# Tuning a helical minibinder against a mycobacterial ribonuclease

The target is a ribonuclease, an RNA-cleaving enzyme, from the Mycobacteriaceae. The site of interest spans one face of a helix and the neighboring loops, which present several prolines and an arginine.

The target sequence, possibly one domain of the protein: MRMLMATALMCGLIVGCTPAGECSLAKLPPEVAATVDLIEAGGPFPHPRNDGTTFGNYEGRLPAHERGYYREYTVPTPGLRHRGTRRIVAGGDPPDFYYTDDHYESFCQIGIA

The starting binder, 68 residues long: NEEEEEREIERLERLAREAARRFHRYMRRLAVDAGDEEAEELAMDAYEDFFANFTKLVQLRRRRAARQ

This is the structural model for those sequences.
């Protein structure tokens, strides 16, 4: 008896089909809330060549929009002198904020308090 | 207790402003000479000071706002 491969369907349906979940600022590192506030204030930012620049969303992990819709920002990690892997991506007006701690591999949408 | 919190907010505001001014000063040097390694290190030091104080400030401001 041949196993119906739900394997191909299941892999295709599971991977890449789940949108970003929500996350609460209260459960995220305090640096995240600080960075949201700086984005809304227009800075200052630690890496001006990178912070506020376009995020392309080429892998489609966030909702699809026109080029230039998303901007990326570094979330400082205490004790690191380099950018690390923490980022916020902001898009829209008023902006939606998406947090990653794995260099854009996964995101959660920061919930409205 | 609220009076102590307000004094701490004011202190953190001063410290963050002072650190931000240092950061901008060194960033202006880098705008003139992008290879100025001393200015780059001093800007990073100033930003670390700024962000540590600003993070504490944000936590206190959000706590104050939640009481109102």
């Amino acid at each position: 008896m041949r196993m119906l491969m739900a394997t191909a369907l299941m892999c295709g349906l599971i991977v890449g089909c789940t949108p970003a979940g929500e996350c609460s600022l209260a459960k995220l590192p305090p640096e995240v809330a600080a960075t949201v506030d700086l984005i809304e204030a227009g800075g200052p930012f630690p890496h001006p060549r990178n912070d506020g620049t376009t995020f392309g969303n080429y892998e489609g992990r966030l909702p699809a929009h026109e080029r230039g819709y998303y901007r990326e920002y570094t979330v400082p990690t205490p004790g690191l002198r380099h950018r690390g892997t923490r980022r916020i991506v902001a898009g829209g007006d008023p902006p939606d904020f998406y947090y990653t701690d794995d260099h854009y591999e996964s995101f959660c949408q920061i919930g409205i308090a | 207790n609220e009076e102590e919190e307000e004094r701490e907010i004011e202190r953190l505001e001063r410290l963050a402003r002072e650190a931000a001014r240092r950061f901008h000063r060194y960033m202006r040097r880098l705008a003139v000479d992008a290879g100025d390694e001393e200015a780059e290190e001093l800007a990073m030091d100033a930003y670390e000071d700024f962000f540590a104080n600003f993070t504490k400030l944000v936590q206190l401001r959000r706590r104050r706002a939640a009481r109102q």

The binder meets the site with two helices, chiefly the second. Each mutant below is made from the best design so far, the working design, and compared with it. All structures and outcomes are computed predictions about the interface, and none has been checked by experiment.

## 1. What happens with F23M and E48M?

In the starting binder, Phe23 on the first helix rests against the target's Pro44. Glu48 on the second helix lies along the target's Arg81 and forms a salt bridge with it.

The mutant outperforms the start in silico and becomes the working design. Met23 keeps the proline contact, Met48 lies against the target's Gly79 and Arg81, and the backbone of binder Glu41 gains a hydrogen bond to that arginine. Methionine's flexible, nonpolar chain may fit this loop well enough to offset the lost salt bridge, though either swap could be responsible.

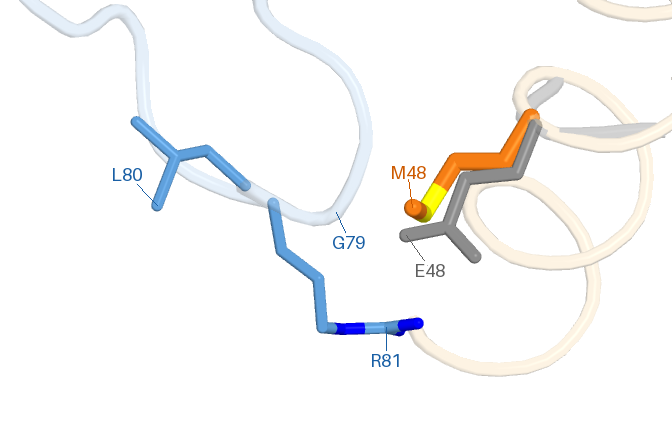
E48M beside target Gly79, Leu80 and Arg81, with the old side chain in gray, the new one in orange and target residues in blue. These views use one predicted model apiece and draw its polar contacts as dashes; the text goes by what most predictions agree on, which may be fewer bonds.

## 2. How do M44I and D45L fare?

Both swaps face the target's Arg81, which binder Met44 leans against and binder Asp45 holds in a salt bridge.

In silico, the pair underperforms by a wide margin. Ile44 and Leu45 only graze the arginine, and binder Glu41 loses its hydrogen bond to it. Branched nonpolar side chains probably replace neither methionine's reach nor aspartate's charge.

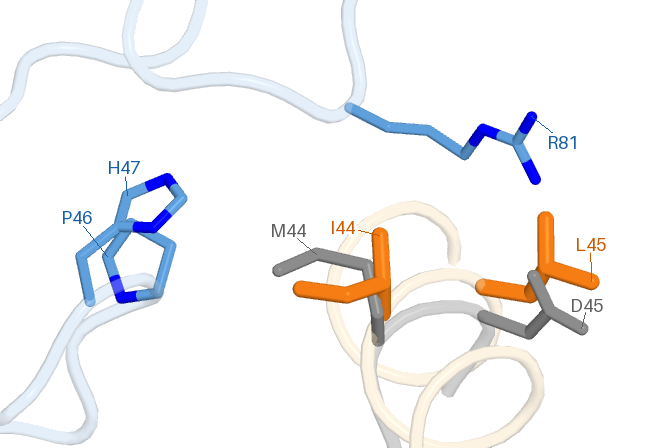
M44I and D45L near target Pro46, His47 and Arg81.

## 3. What do M23Y and A34P change?

Binder Met23 touches the target's Pro44, while the binder's own Ala34 sits in a loop with no lasting target contact.

This mutant outperforms the working design in silico, so both swaps are carried forward. Tyr23 still meets the proline and adds a hydrogen bond to the backbone of target Phe45. Binder Pro34 makes no steady contact but might stiffen its loop. Their contributions cannot be separated.

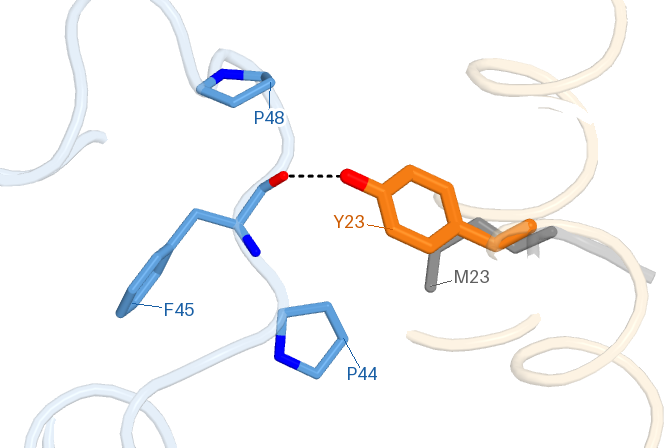
M23Y with target Pro44, Phe45 and Pro48.

## 4. Where do M44K and Y47I lead?

Binder Met44 contacts the target's Pro46 and Arg81. Binder Tyr47 covers target Pro44, Phe45 and Pro46, and hydrogen-bonds to the Pro44 backbone.

The result heavily underperforms in silico. Ile47 touches the same residues but cannot make that bond, and Lys44 scarcely meets the arginine, perhaps because like charges repel. The hydrogen bonds from binder Tyr23 and Glu41 also disappear, suggesting a wider disturbance.

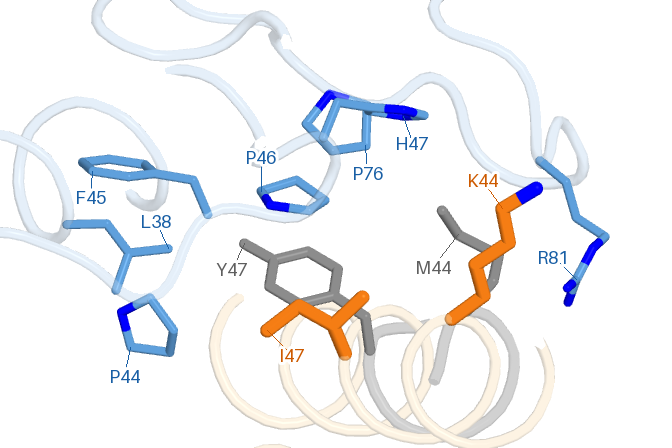
Y47I and M44K among target residues including Pro44, Phe45, Pro46 and Arg81.

## 5. What comes of Y23L and E41D?

Binder Tyr23 touches target Pro44 and bonds to the backbone of target Phe45. Binder Glu41 uses its own backbone to bond to target Arg81.

Together these swaps underperform sharply in silico. Leu23 keeps only the proline contact. Asp41 gains a salt bridge with the arginine, but binder Met48 loses its hold on target Gly79 and Arg81. The new charge pair may draw the arginine out of a more favorable arrangement.

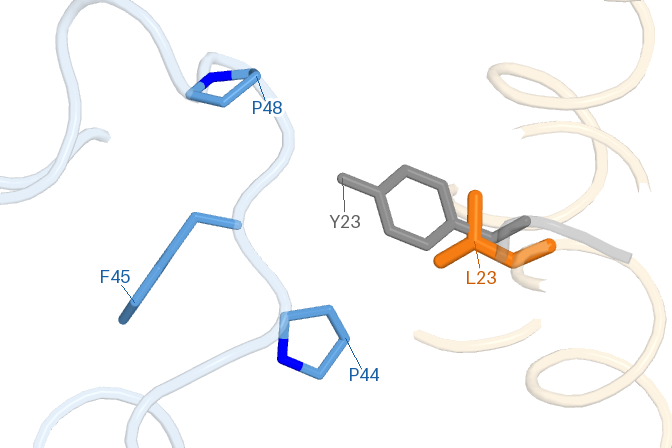
Y23L next to target Pro44, Phe45 and Pro48.

## 6. What if Y47F and F51Y move a hydroxyl between rings?

Binder Tyr47 hydrogen-bonds to the backbone of target Pro44, and binder Phe51 nestles among the target's Glu31, Ala34, Leu38 and Pro76.

The exchange underperforms the working design by a long way in silico. Phe47 still covers the loop but lacks the bond, while Tyr51 keeps its neighbors and bonds to the backbone of target Glu31. Binder Glu41 and Met48 both let go of target Arg81. A hydrogen bond gained in one place apparently need not repay one lost in another.

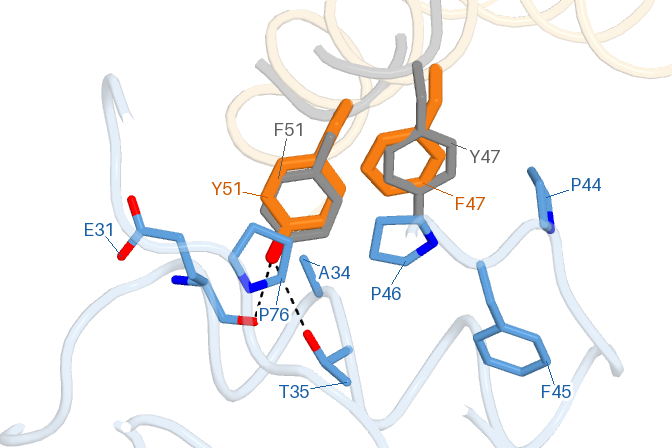
F51Y and Y47F with target residues including Glu31, Ala34, Pro44 and Pro76.

## 7. How does the design respond to Y23R and F54W?

Binder Tyr23 engages the target's Pro44 and Phe45, and binder Phe54 lies on the target helix at Ala34, Asp37 and Leu38.

The mutant roughly ties in silico, and the working design stays. Arg23 retains the bond to the Phe45 backbone but gives up the proline contact. Trp54 covers the same patch and bonds to the backbone of target Ala34. Both swaps may be tolerated, or their effects may cancel.

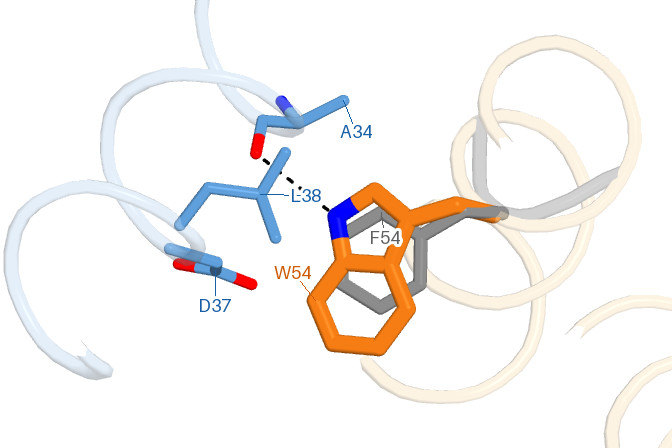
F54W against target Ala34, Asp37 and Leu38.

## 8. What is the effect of D45T and F51D?

Binder Asp45 pairs with target Arg81, while binder Phe51 sits between the target helix and target Pro76.

In silico, this mutant underperforms severely. It has no reliably predicted placement, so its contacts cannot be read. Removing a salt bridge while putting a negative charge into a largely nonpolar spot near target Glu31 is a plausible cause.

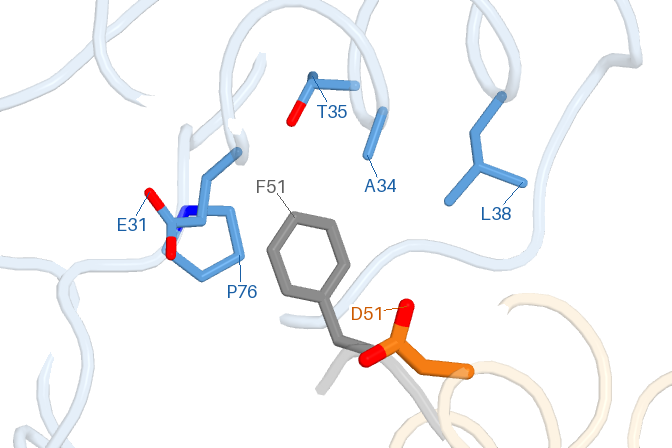
F51D with target Glu31, Ala34, Thr35, Leu38 and Pro76.

## 9. What follows from E10R and M27R?

Both positions are on the binder's first helix, where Glu10 has no persistent target contact and Met27 just brushes target Pro48.

Performance in silico is about level, and neither swap is kept. Arg10 and Arg27 are as uninvolved as their predecessors, which may explain the indifference. A salt bridge appears between binder Glu40 and target Arg49 without evident benefit.

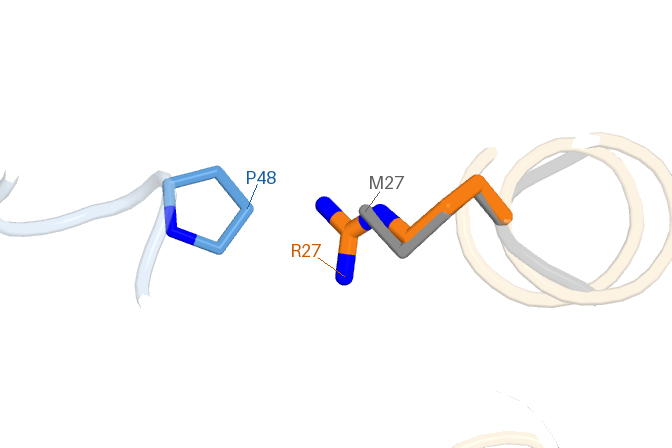
M27R near target Pro48.

## 10. How do F51M and T55I compare?

Binder Phe51 touches the target's Glu31, Ala34, Leu38 and Pro76. A turn along the binder helix, Thr55 rests on target Pro30.

The combination greatly underperforms in silico. Met51 retains only the Pro76 contact, and although Ile55 reaches target Pro30 and Glu31, binder Gln59 slips off Pro30. The likelier culprit is the missing ring, since a slender methionine seems unable to span the same space.

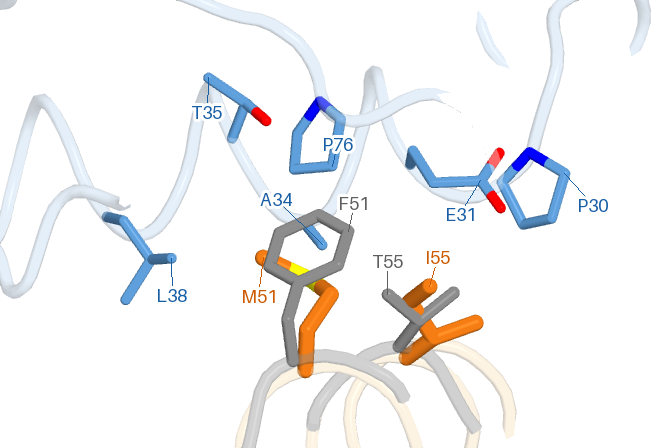
F51M and T55I with target residues including Pro30, Glu31, Leu38 and Pro76.

## 11. What about F54Y and Q59K?

Binder Phe54 covers target Ala34, Asp37 and Leu38, and binder Gln59 touches target Pro30.

This one performs on a par with the working design in silico and is set aside. Tyr54 keeps the ring's contacts and adds a hydrogen bond to target Asp37, while Lys59 loses steady contact. A small gain may balance a small loss, or neither may matter much.

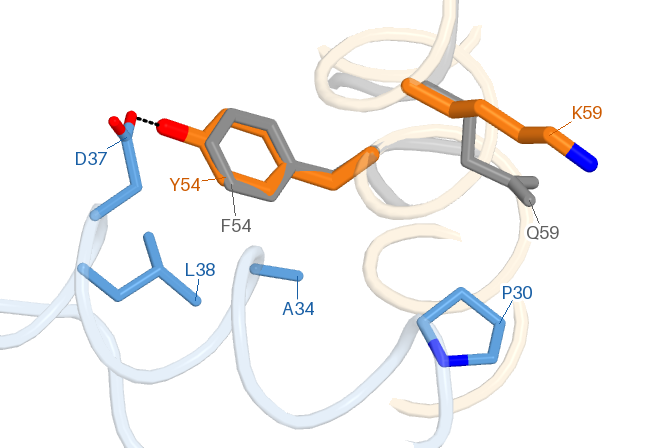
F54Y and Q59K beside target Pro30, Ala34, Asp37 and Leu38.

## 12. What do Y47D and T55Y do?

Binder Tyr47 lies across the target loop from Pro44 to Pro46, bonding to its backbone, and binder Thr55 meets target Pro30.

The mutant underperforms drastically in silico, and no trustworthy arrangement of the complex emerges. A short, charged aspartate is probably a poor partner for the loop's nonpolar rings, and the bulky Tyr55 could add crowding.

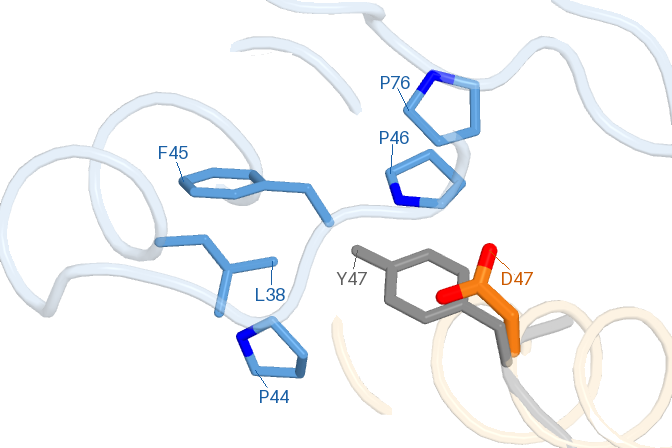
Y47D, laid onto the earlier design's pose, with target Leu38, Pro44, Phe45, Pro46 and Pro76.

## 13. How do E40F and Y47N play out?

Binder Glu40 has no regular partner on the target, whereas binder Tyr47 contacts target Pro44, Phe45 and Pro46.

By a large margin, the pair underperforms in silico, leaving the binder's position uncertain. Asparagine can form hydrogen bonds, but it likely lacks the reach and flat surface that tyrosine offers this loop. A contribution from Phe40 cannot be excluded.

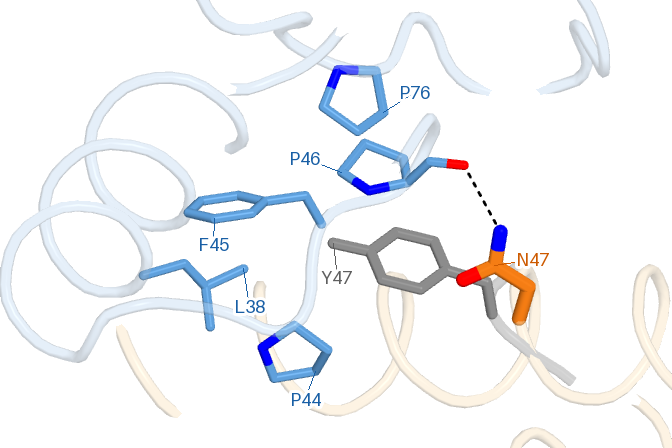
Y47N amid target Leu38, Pro44, Phe45, Pro46 and Pro76.

## 14. What changes with F50H and V58I?

Binder Phe50 bridges the target's Leu38 and Pro44, and binder Val58 sits on the target's Ala33 and Ala34.

These swaps substantially underperform in silico. His50 loses the leucine, Ile58 shifts to target Ala34 and Asp37, and the hydrogen bonds from binder Glu41 and Tyr47 vanish. A more polar ring at one position or extra bulk at the other may reseat the whole helix.

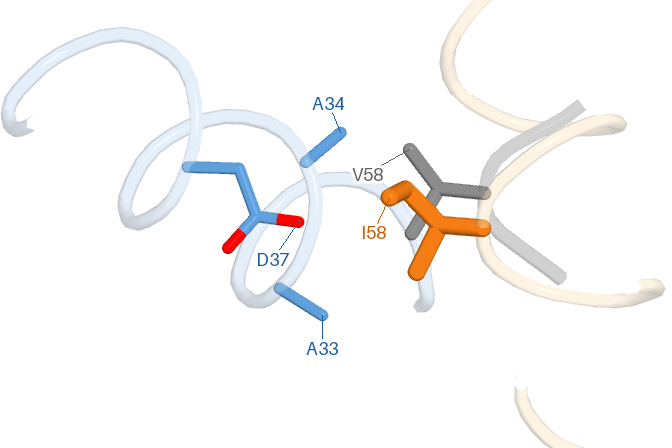
V58I facing target Ala33, Ala34 and Asp37.

## 15. Where do M48Q and F54W leave the design?

Binder Met48 lies against target Gly79 and Arg81, and binder Phe54 against target Ala34, Asp37 and Leu38.

In silico it is essentially a draw, so the working design stands. Gln48 hydrogen-bonds to target Arg81 and the backbone of target Leu80, and Trp54 again bonds to the backbone of target Ala34. Position 48 seems able to trade nonpolar contact for polar bonds with a side chain of similar length.

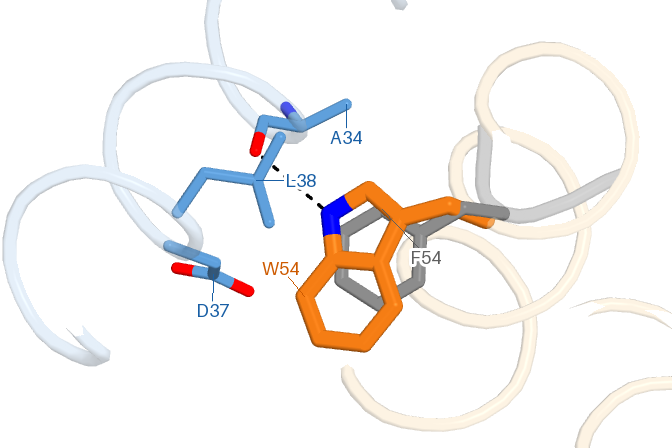
F54W alongside target Ala34, Asp37 and Leu38.

## 16. What results from M48T and T55P?

Binder Met48 reaches the target's Gly79 and Arg81, while binder Thr55 touches target Pro30.

The mutant underperforms steeply in silico and cannot be placed on the target with confidence. Proline lacks the backbone hydrogen a helix relies on, so it may distort the binder's main contact helix. Threonine may also be too short to reach the target loop.

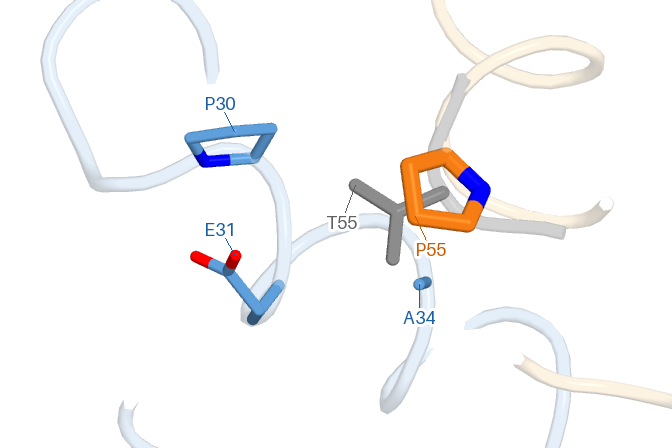
T55P near target Pro30, Glu31 and Ala34.

## 17. How does Y47F fare alongside F51K?

Binder Tyr47 bonds to the backbone of target Pro44, and binder Phe51 lodges between the target helix and target Pro76.

In silico the pair strongly underperforms, with no dependable model of the complex. The likely costs are the missing hydroxyl and a charged lysine among mostly nonpolar neighbors, in unknown proportions.

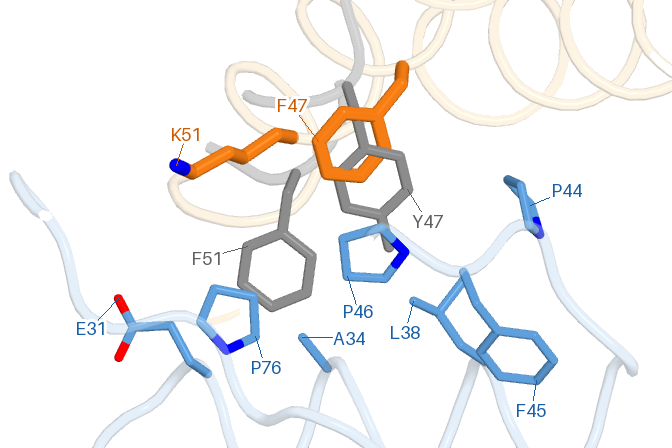
Y47F and F51K with target residues including Glu31, Leu38, Pro44 and Pro76.

## 18. What happens with Y23W and T55V?

Binder Tyr23 touches target Pro44 and bonds to the backbone of target Phe45, while binder Thr55 contacts target Pro30.

The mutant roughly matches the working design in silico and is not adopted. Trp23 keeps the proline contact without the bond, and Val55 touches target Pro30 and Glu31. That bond therefore looks dispensable, at least alongside a larger ring and this valine.

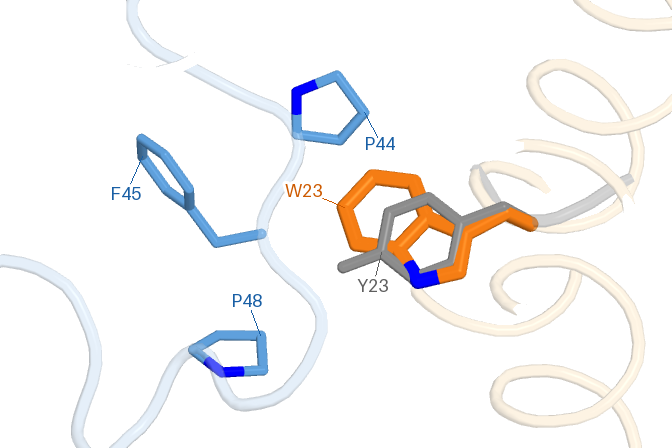
Y23W beside target Pro44, Phe45 and Pro48.

## The best design and what the target wants

The best design is mutant 3, which differs from the start by F23Y, A34P and E48M. It far outperforms the start in silico, and its interface is predicted with confidence.

Its sequence: NEEEEEREIERLERLAREAARRYHRYMRRLAVDPGDEEAEELAMDAYMDFFANFTKLVQLRRRRAARQ

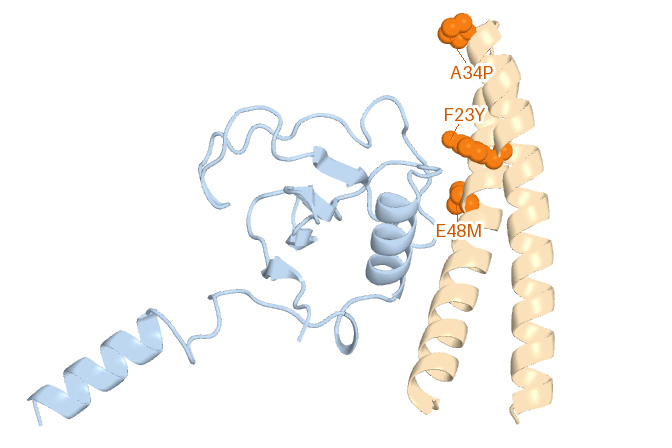
The final complex, with the target in pale blue, the binder in pale orange and the side chains that differ from the start as orange spheres.

Because the swaps came in pairs, lessons about single positions are inferences. Above all, the predictions favor an aromatic core on the binder's second helix. Tyr47 covers the target's Pro44 loop and bonds to its backbone, Phe50 spans target Leu38 and Pro44, and Phe51 fits between the target helix and Pro76. Every mutant altering one of these rings falls far behind.

Around the target's Arg81, the predictions favor mixed chemistry from the binder: Asp45 for charge, Met44 for flexible packing, Glu41 with its backbone bond, and a long, uncharged methionine or glutamine at 48.

The binder's edges appear more forgiving. Position 23 accepts tyrosine, tryptophan or arginine, position 54 takes phenylalanine, tyrosine or tryptophan, and position 55 takes threonine or valine. The predictions argue against small or charged replacements in the aromatic core, proline within the contact helix, and new polar bonds that come at the expense of the packing around target Arg81.